The target is a protein annotated as peptide chain release factor N(5)-glutamine methyltransferase, or possibly one domain of it. The binding site centres on an exposed beta strand, flanked by helices and loops that mix acidic and hydrophobic side chains.

Target sequence: MTPNQQAFLDQYLAQFSEAERNDIPQFLAEYFCADEYNANECARLIGLGIKTASCSLKAGYDIDDEPLPVVGRLTVVLDWNATPICIVKLTSVEICPFNQVTEAFAQSEGEGDGTYAWWRKAHIDFFNQYAQEIGVSFTEESELVLERFEKVYPV

The starting design is a 77-residue minibinder: GEKSLEEKIREAFERALPEYREFVEGVEDPSDVVVKFRLRIFKNEDEDGNEVPGFPLKVTMYNKEEPNVQIRLRLYR

Co-folded model of the target and the binder:
């Protein structure tokens, strides 16, 4: 956390006792995606409560030797300029093959026109490109890390 | 033209520098700052033999006294 990001997080944390804050397993500040348009759009959708889920290729975690997200972590959602926009709490983490992702989960991502067909096309295109960039194959059976979260600040 | 690998790396570090400076200013002891750069370069070829490079770059910053509090920037895919 930069000082400005920490100050934003502290505004939310002020309502909690020390014991309650000690039960929070992790604090993160990040933006979603890796380009200006998508980072800002994701932050906007999350801030509006439209986007309440995200997914990523599990192979990315495996290659980076990165632990899976921990339920209960707080994330200060950043825009592309690293400005804090909102805080989300991770409520579930699930491993799921791409072809088993439900329409309900896809709709929870809040992207595009909100249809399952749009979600599938966009994610096939994205994961094919991402898989190629990290040296793996993407298929209908490729495992995703499915994350659900809720905006907790500002209310 | 496409940007060279060197140009992409330079731009990524230049993008991270303001966040690094702000982060360090917020840390009582600068020697506690950890910055992890993760760069993986994958070299793939299409059917015509053209290079299709992968270039994911991620920067993670934290105070080693508070390792559960982090900032992450994905600077290039």

The binder's third strand pairs with the target's backbone from F27 to Y31. Its first helix lies against the target's N-terminus, W80 and A82, while its first two strands face target D64, E66 and the helix around E133. Every structure and binding outcome here is computed by a prediction model rather than measured.

## Candidate 1: I71→V and R74→D

On the binder's third strand, I71 rests against target A29 and L78. Binder R74 forms a salt bridge with target E30, a backbone hydrogen bond with Y31 and a contact with A34. Given I71→V and R74→D, the binder is predicted to bind worse than the starting design.

The model finds no reliable placement for it. Aspartate may repel target E30, and valine may leave a gap, but the two effects can't be separated.

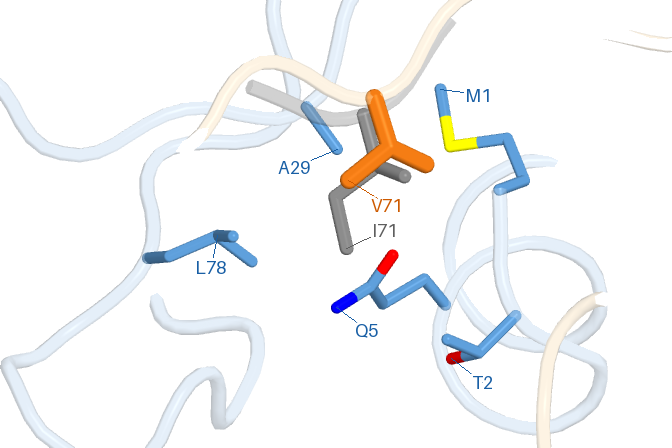
I71→V near target M1, A29 and L78, with the old side chain in gray, the new one in orange and target residues in blue. Here and below, any dashes link polar atoms that lie close in one sampled model; the text goes by what most predictions agree on, which may be fewer bonds.

## Candidate 2: R77→L

The binder's last residue, R77, only grazes target A34, D35, Q129 and E133. For R77→L, the model predicts impaired binding, so the starting design remains the current lead.

The bound arrangement becomes uncertain. Such faint contacts explain little, though a positive charge may help near this acidic surface.

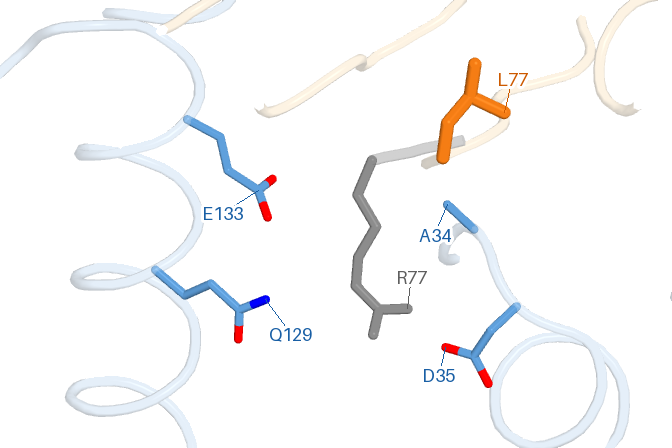
R77→L laid onto the starting design's pose, near target A34, D35, Q129 and E133.

## Candidate 3: P56→R

P56, on the binder's second strand, just brushes target I134. P56→R is likely a large improvement, and this candidate becomes the current lead.

The arginine lies against target Y130 and forms a salt bridge with E133. Elsewhere, binder E19 gains a hydrogen bond to target Q5. A long, positive side chain seems to engage a helix that proline could hardly reach, and removing proline may also steady the strand.

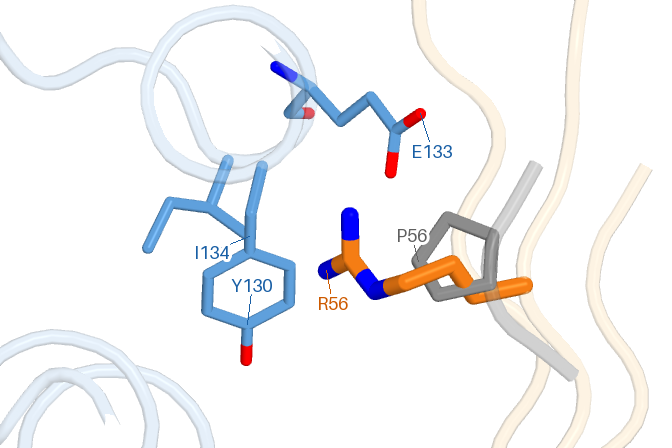
P56→R beside target Y130, E133 and I134.

## Candidate 4: R40→I and R72→G

Binder R40, on the first strand, forms a salt bridge with target D64. On the third strand, R72 touches target L28, pairs with A29's backbone and bridges to E66, while sitting near the target's like-charged R73. With R40→I and R72→G, the predicted interaction is severely undermined.

No trustworthy complex emerges. Both positive charges are gone, and glycine's flexibility may loosen the pairing strand.

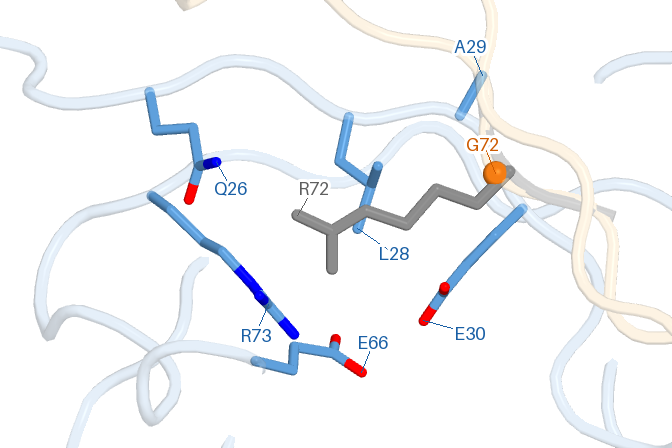
R72→G among target L28, A29, E30, E66 and R73.

## Candidate 5: V69→L

V69, early in the binder's third strand, sits against target F27. The change here is V69→L, and predicted binding worsens sharply.

Leucine keeps that contact and adds target M1, so the contacts don't explain the drop. Perhaps the compact, beta-branched valine suits the strand better.

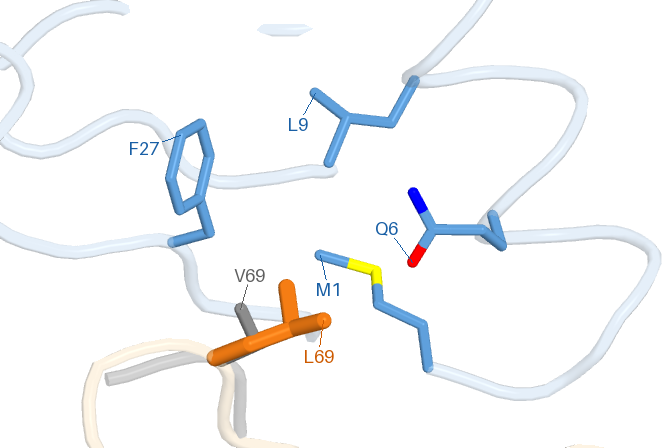
V69→L near target M1, Q6, L9 and F27.

## Candidate 6: Q70→L and R72→V

Binder Q70 makes backbone hydrogen bonds with target F27 and A29, while R72 engages target L28, A29 and E66. If the binder receives Q70→L and R72→V, it is expected to bind far worse.

The backbone pairing survives, and both new side chains touch target L28. However, two salt bridges vanish: binder R72 to target E66, and binder K58 to target D64. Weaker charge pairing is a plausible cause, though neither change can be blamed alone.

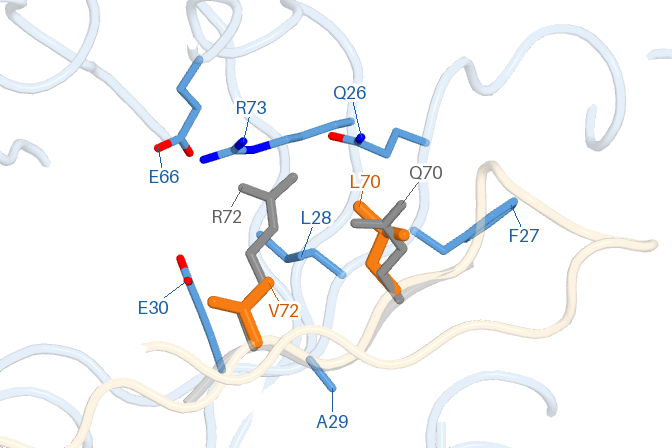
Q70→L and R72→V alongside target F27, L28, A29 and E66.

## Candidate 7: E22→Q, L73→R and L75→D

E22, in the binder's first helix, touches target T2. On the third strand, L73 leans on target Y31, which L75 only skims. The model's prediction for E22→Q, L73→R and L75→D is greatly impaired binding.

Q22 still touches T2, the new arginine hydrogen-bonds to Y31, and D75 grazes target A34 and W80. But binder R15 loses its hydrogen bond to target W80, and binder E19 loses target Q5 and A82. The new charges on the strand may be displacing the helix.

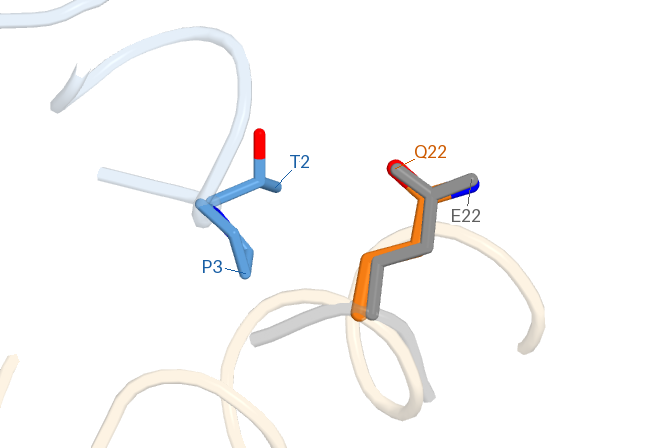
E22→Q beside target T2 and P3.

## Candidate 8: L73→W

This time binder L73, which contacts target Y31, changes alone. L73→W is likely a major setback.

Tryptophan still meets Y31, and no lost contact accounts for the result. Its large, rigid ring may fit less comfortably than leucine.

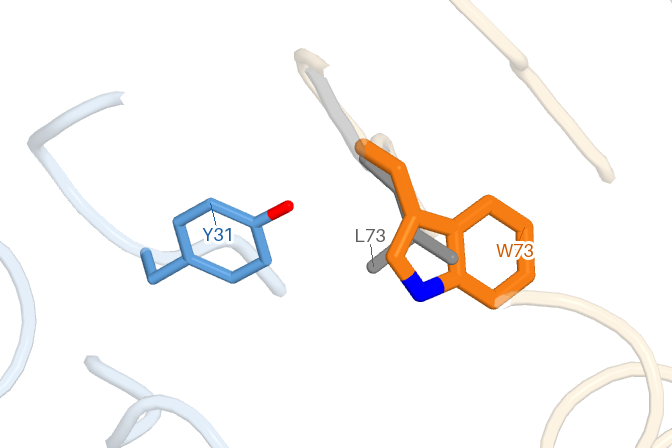
L73→W next to target Y31.

## Candidate 9: R40→E

R40→E reverses the charge of a binder residue that forms a salt bridge with target D64. As a result, the modelled interaction is badly weakened.

Glutamate now places a negative charge beside D64, and binder R38 loses its hydrogen bond to that residue's backbone. Repulsion is the likely reason.

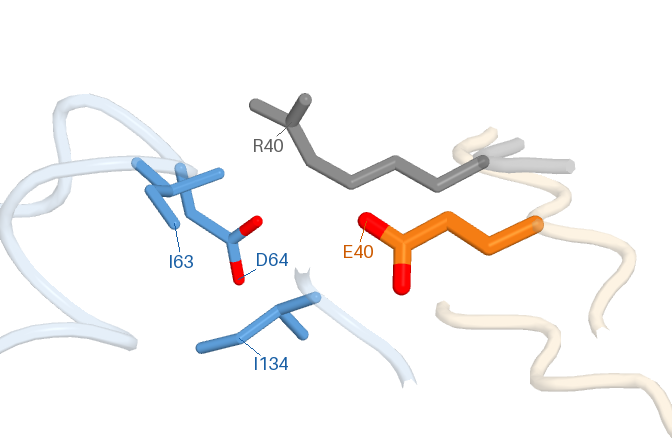
R40→E near target I63, D64 and I134.

## Candidate 10: F23→K and R74→K

F23, in the binder's first helix, rests on target M1, and binder R74 holds target E30 and Y31. When F23→K and R74→K come together, predicted binding falls steeply.

K23 has no lasting contact, and K74 keeps the backbone bond to Y31 but lacks the E30 salt bridge. Binder E19 loses target Q5 and A82, and R38 loses its hydrogen bond to target D64, although R40 picks up target I134. Losing a hydrophobic anchor and a charge pair may both contribute.

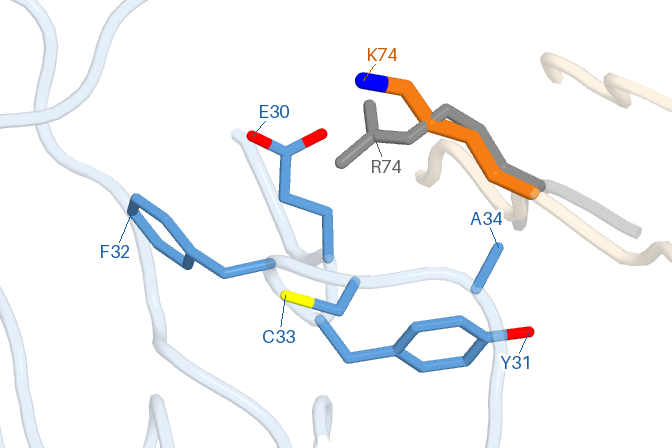
R74→K near target E30, Y31 and A34.

## Candidate 11: E22→Q, N68→G and Q70→P

Binder E22 touches target T2. N68, in a binder loop, pairs with target F27's backbone, and Q70 pairs with both F27 and A29. Given E22→Q, N68→G and Q70→P, the binder is expected to bind much worse.

The model can't place it with confidence. Proline is a natural suspect, since it lacks the backbone NH used in strand pairing, but it isn't tested alone.

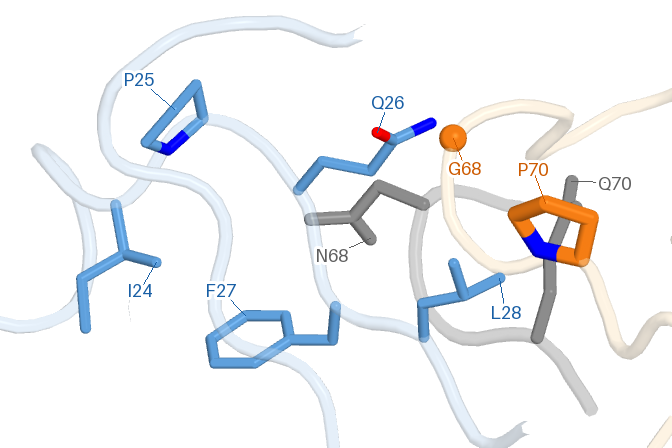
Q70→P and N68→G along target I24 through L28.

## Candidate 12: R40→H

R40→H puts a shorter, mostly neutral side chain where the binder's arginine bridges to target D64. The model predicts essentially unaltered binding, and the current lead keeps R40.

Histidine makes only glancing contact with target I63 and D64. This salt bridge therefore seems dispensable, which suggests glutamate's cost came mainly from its negative charge.

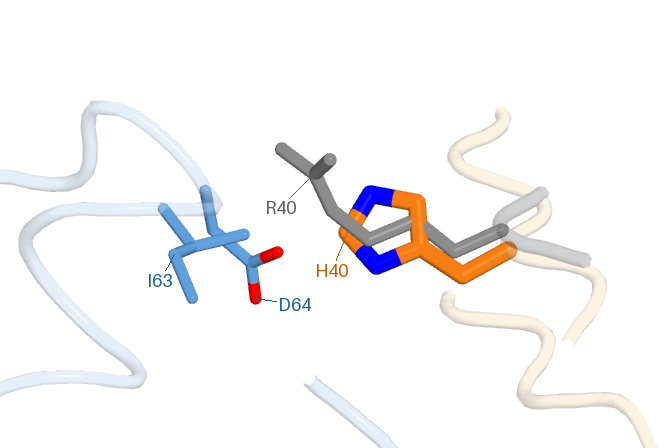
R40→H beside target I63 and D64.

## Candidate 13: R38→K and R74→H

R38, on the binder's first strand, touches target D64 and hydrogen-bonds to its backbone. Binder R74 engages target E30 and Y31. Together, R38→K and R74→H are likely an improvement, and both enter the current lead.

K38 keeps the old contacts and adds salt bridges to target D64 and E66. H74 retains the backbone bond to Y31, hydrogen-bonds to E30, and nestles against both and target A34. Binder R72 trades its E66 bridge for contact with target E30, and R40 reaches target I134. Better charge placement, closer packing or both could explain the gain.

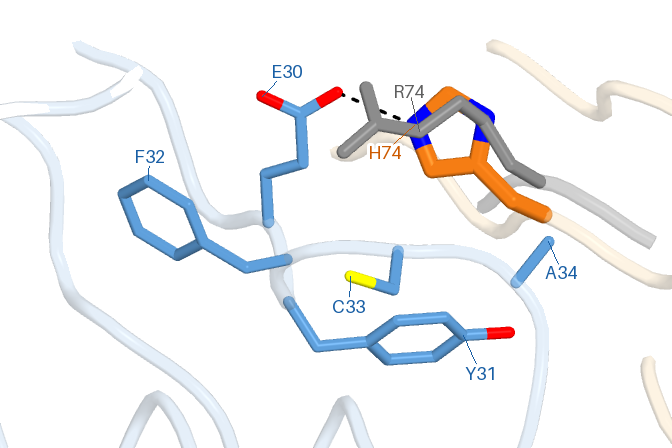
R74→H against target E30, Y31 and A34.

## Candidate 14: N68→G

Binder N68, with its backbone bond to target F27, now changes alone. With N68→G, the predicted interaction is undermined.

That bond persists and binder V69 gains contact with target M1, so the contacts offer no explanation. Glycine may make the loop too flexible.

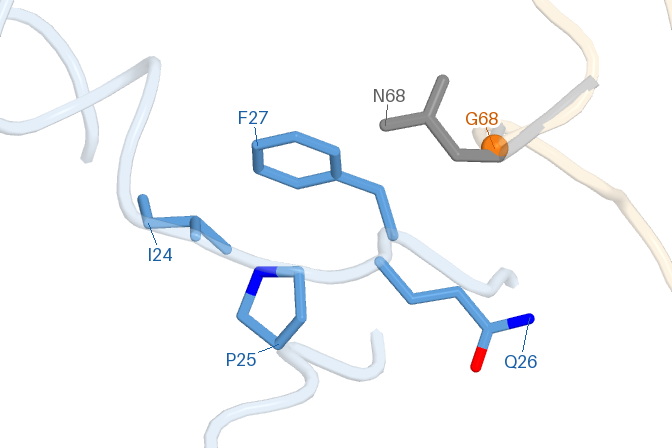
N68→G near target I24, P25, Q26 and F27.

## Candidate 15: R40→Y

In the current lead, R40 bridges to target D64 and touches I134. This time the change is R40→Y, and predicted binding worsens.

Tyrosine lies against target I63 and hydrogen-bonds to D64, while binder K38 loses its salt bridge to D64. Since histidine was tolerated, tyrosine's bulk seems a likelier problem than its lack of charge.

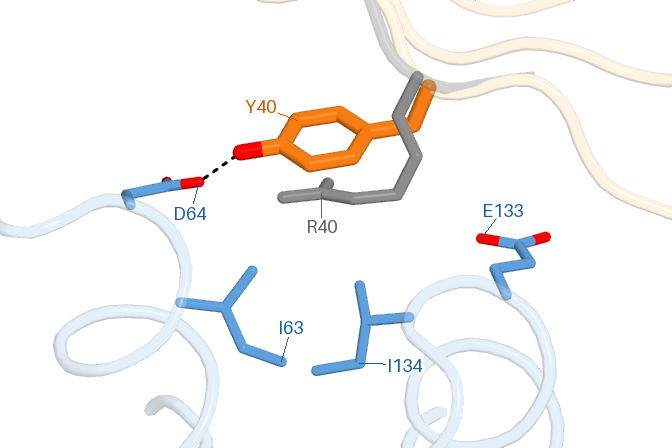
R40→Y among target I63, D64, E133 and I134.

## Candidate 16: E19→I

E19, in the binder's first helix, sits against target A82. If given E19→I, the binder is predicted to bind better, so the change is carried forward.

Isoleucine touches the same residue. A nonpolar side chain probably suits alanine's methyl group better than a charged one.

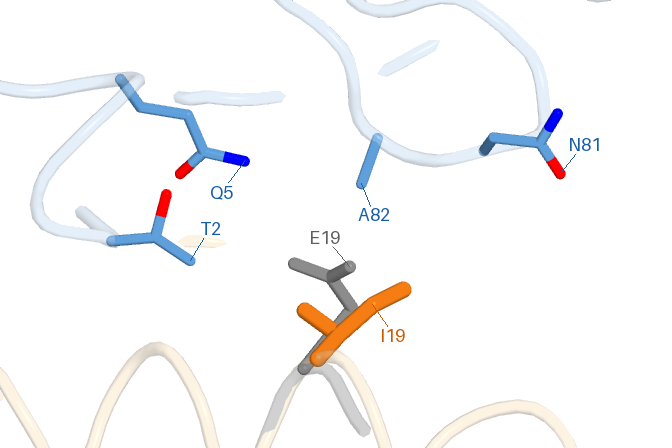
E19→I near target T2, Q5, N81 and A82.

## Candidate 17: N44→K, I71→L and R72→I

N44, on the binder's first strand, has no consistent target contact. I71 now touches target M1, and R72 contacts target L28, A29 and E30, still close to the target's R73. For N44→K, I71→L and R72→I, the model predicts improved binding, and all three are kept.

K44 likewise finds no steady partner, while L71 settles against target A29. I72 preserves the packing and backbone pairing without placing a positive charge beside target R73. Arginine may be easier to spare here than in candidates 4 and 6 because binder K38 has taken over target E66, though no single change can be credited.

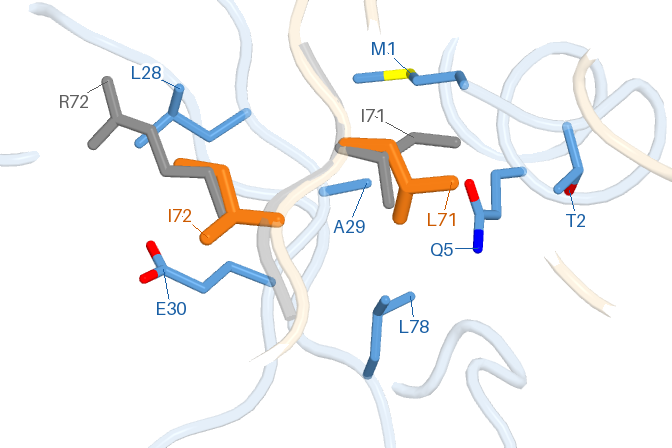
I71→L and R72→I near target M1, L28, A29, E30 and L78.

## What this target wants

Candidate 17 is the best design overall, combining E19→I, R38→K, N44→K, P56→R, I71→L, R72→I and R74→H. It is predicted to bind far better than the start, with a confidently modelled interface.

Final sequence: GEKSLEEKIREAFERALPIYREFVEGVEDPSDVVVKFKLRIFKKEDEDGNEVPGFRLKVTMYNKEEPNVQLILHLYR

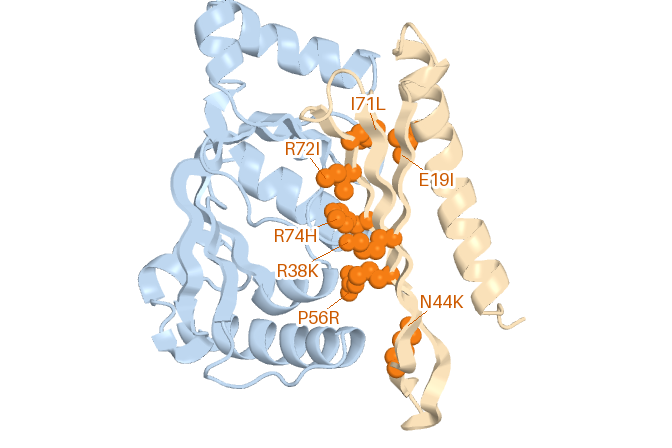
The final complex, with the target in pale blue, the binder in pale orange and side chains that differ from the start as orange spheres.

The predictions favor a binder that pairs with the target's exposed strand and the loop after it, using backbone hydrogen bonds from positions 68, 70, 72, 74 and 76 to target F27, A29, Y31 and A34. Along that stretch, the best design uses moderately sized hydrophobic residues (V69, L71, I72 and L73), with H74 fitted against target E30.

On one flank, they favor positive charge: binder R56 reaching target Y130 and E133, and K38, R40 and K58 facing target D64 and E66, with histidine tolerated at 40. On the other, they favor nonpolar contacts from the helix, with binder I19 on target A82 and F23 on target M1, alongside R15's hold on target W80.

The predictions disfavor an acid or tyrosine at binder position 40, glycine at 68, leucine at 69 or 77, and tryptophan at 73. Glycine, proline and acidic residues in the pairing strand also look risky, although that evidence comes only from combined changes.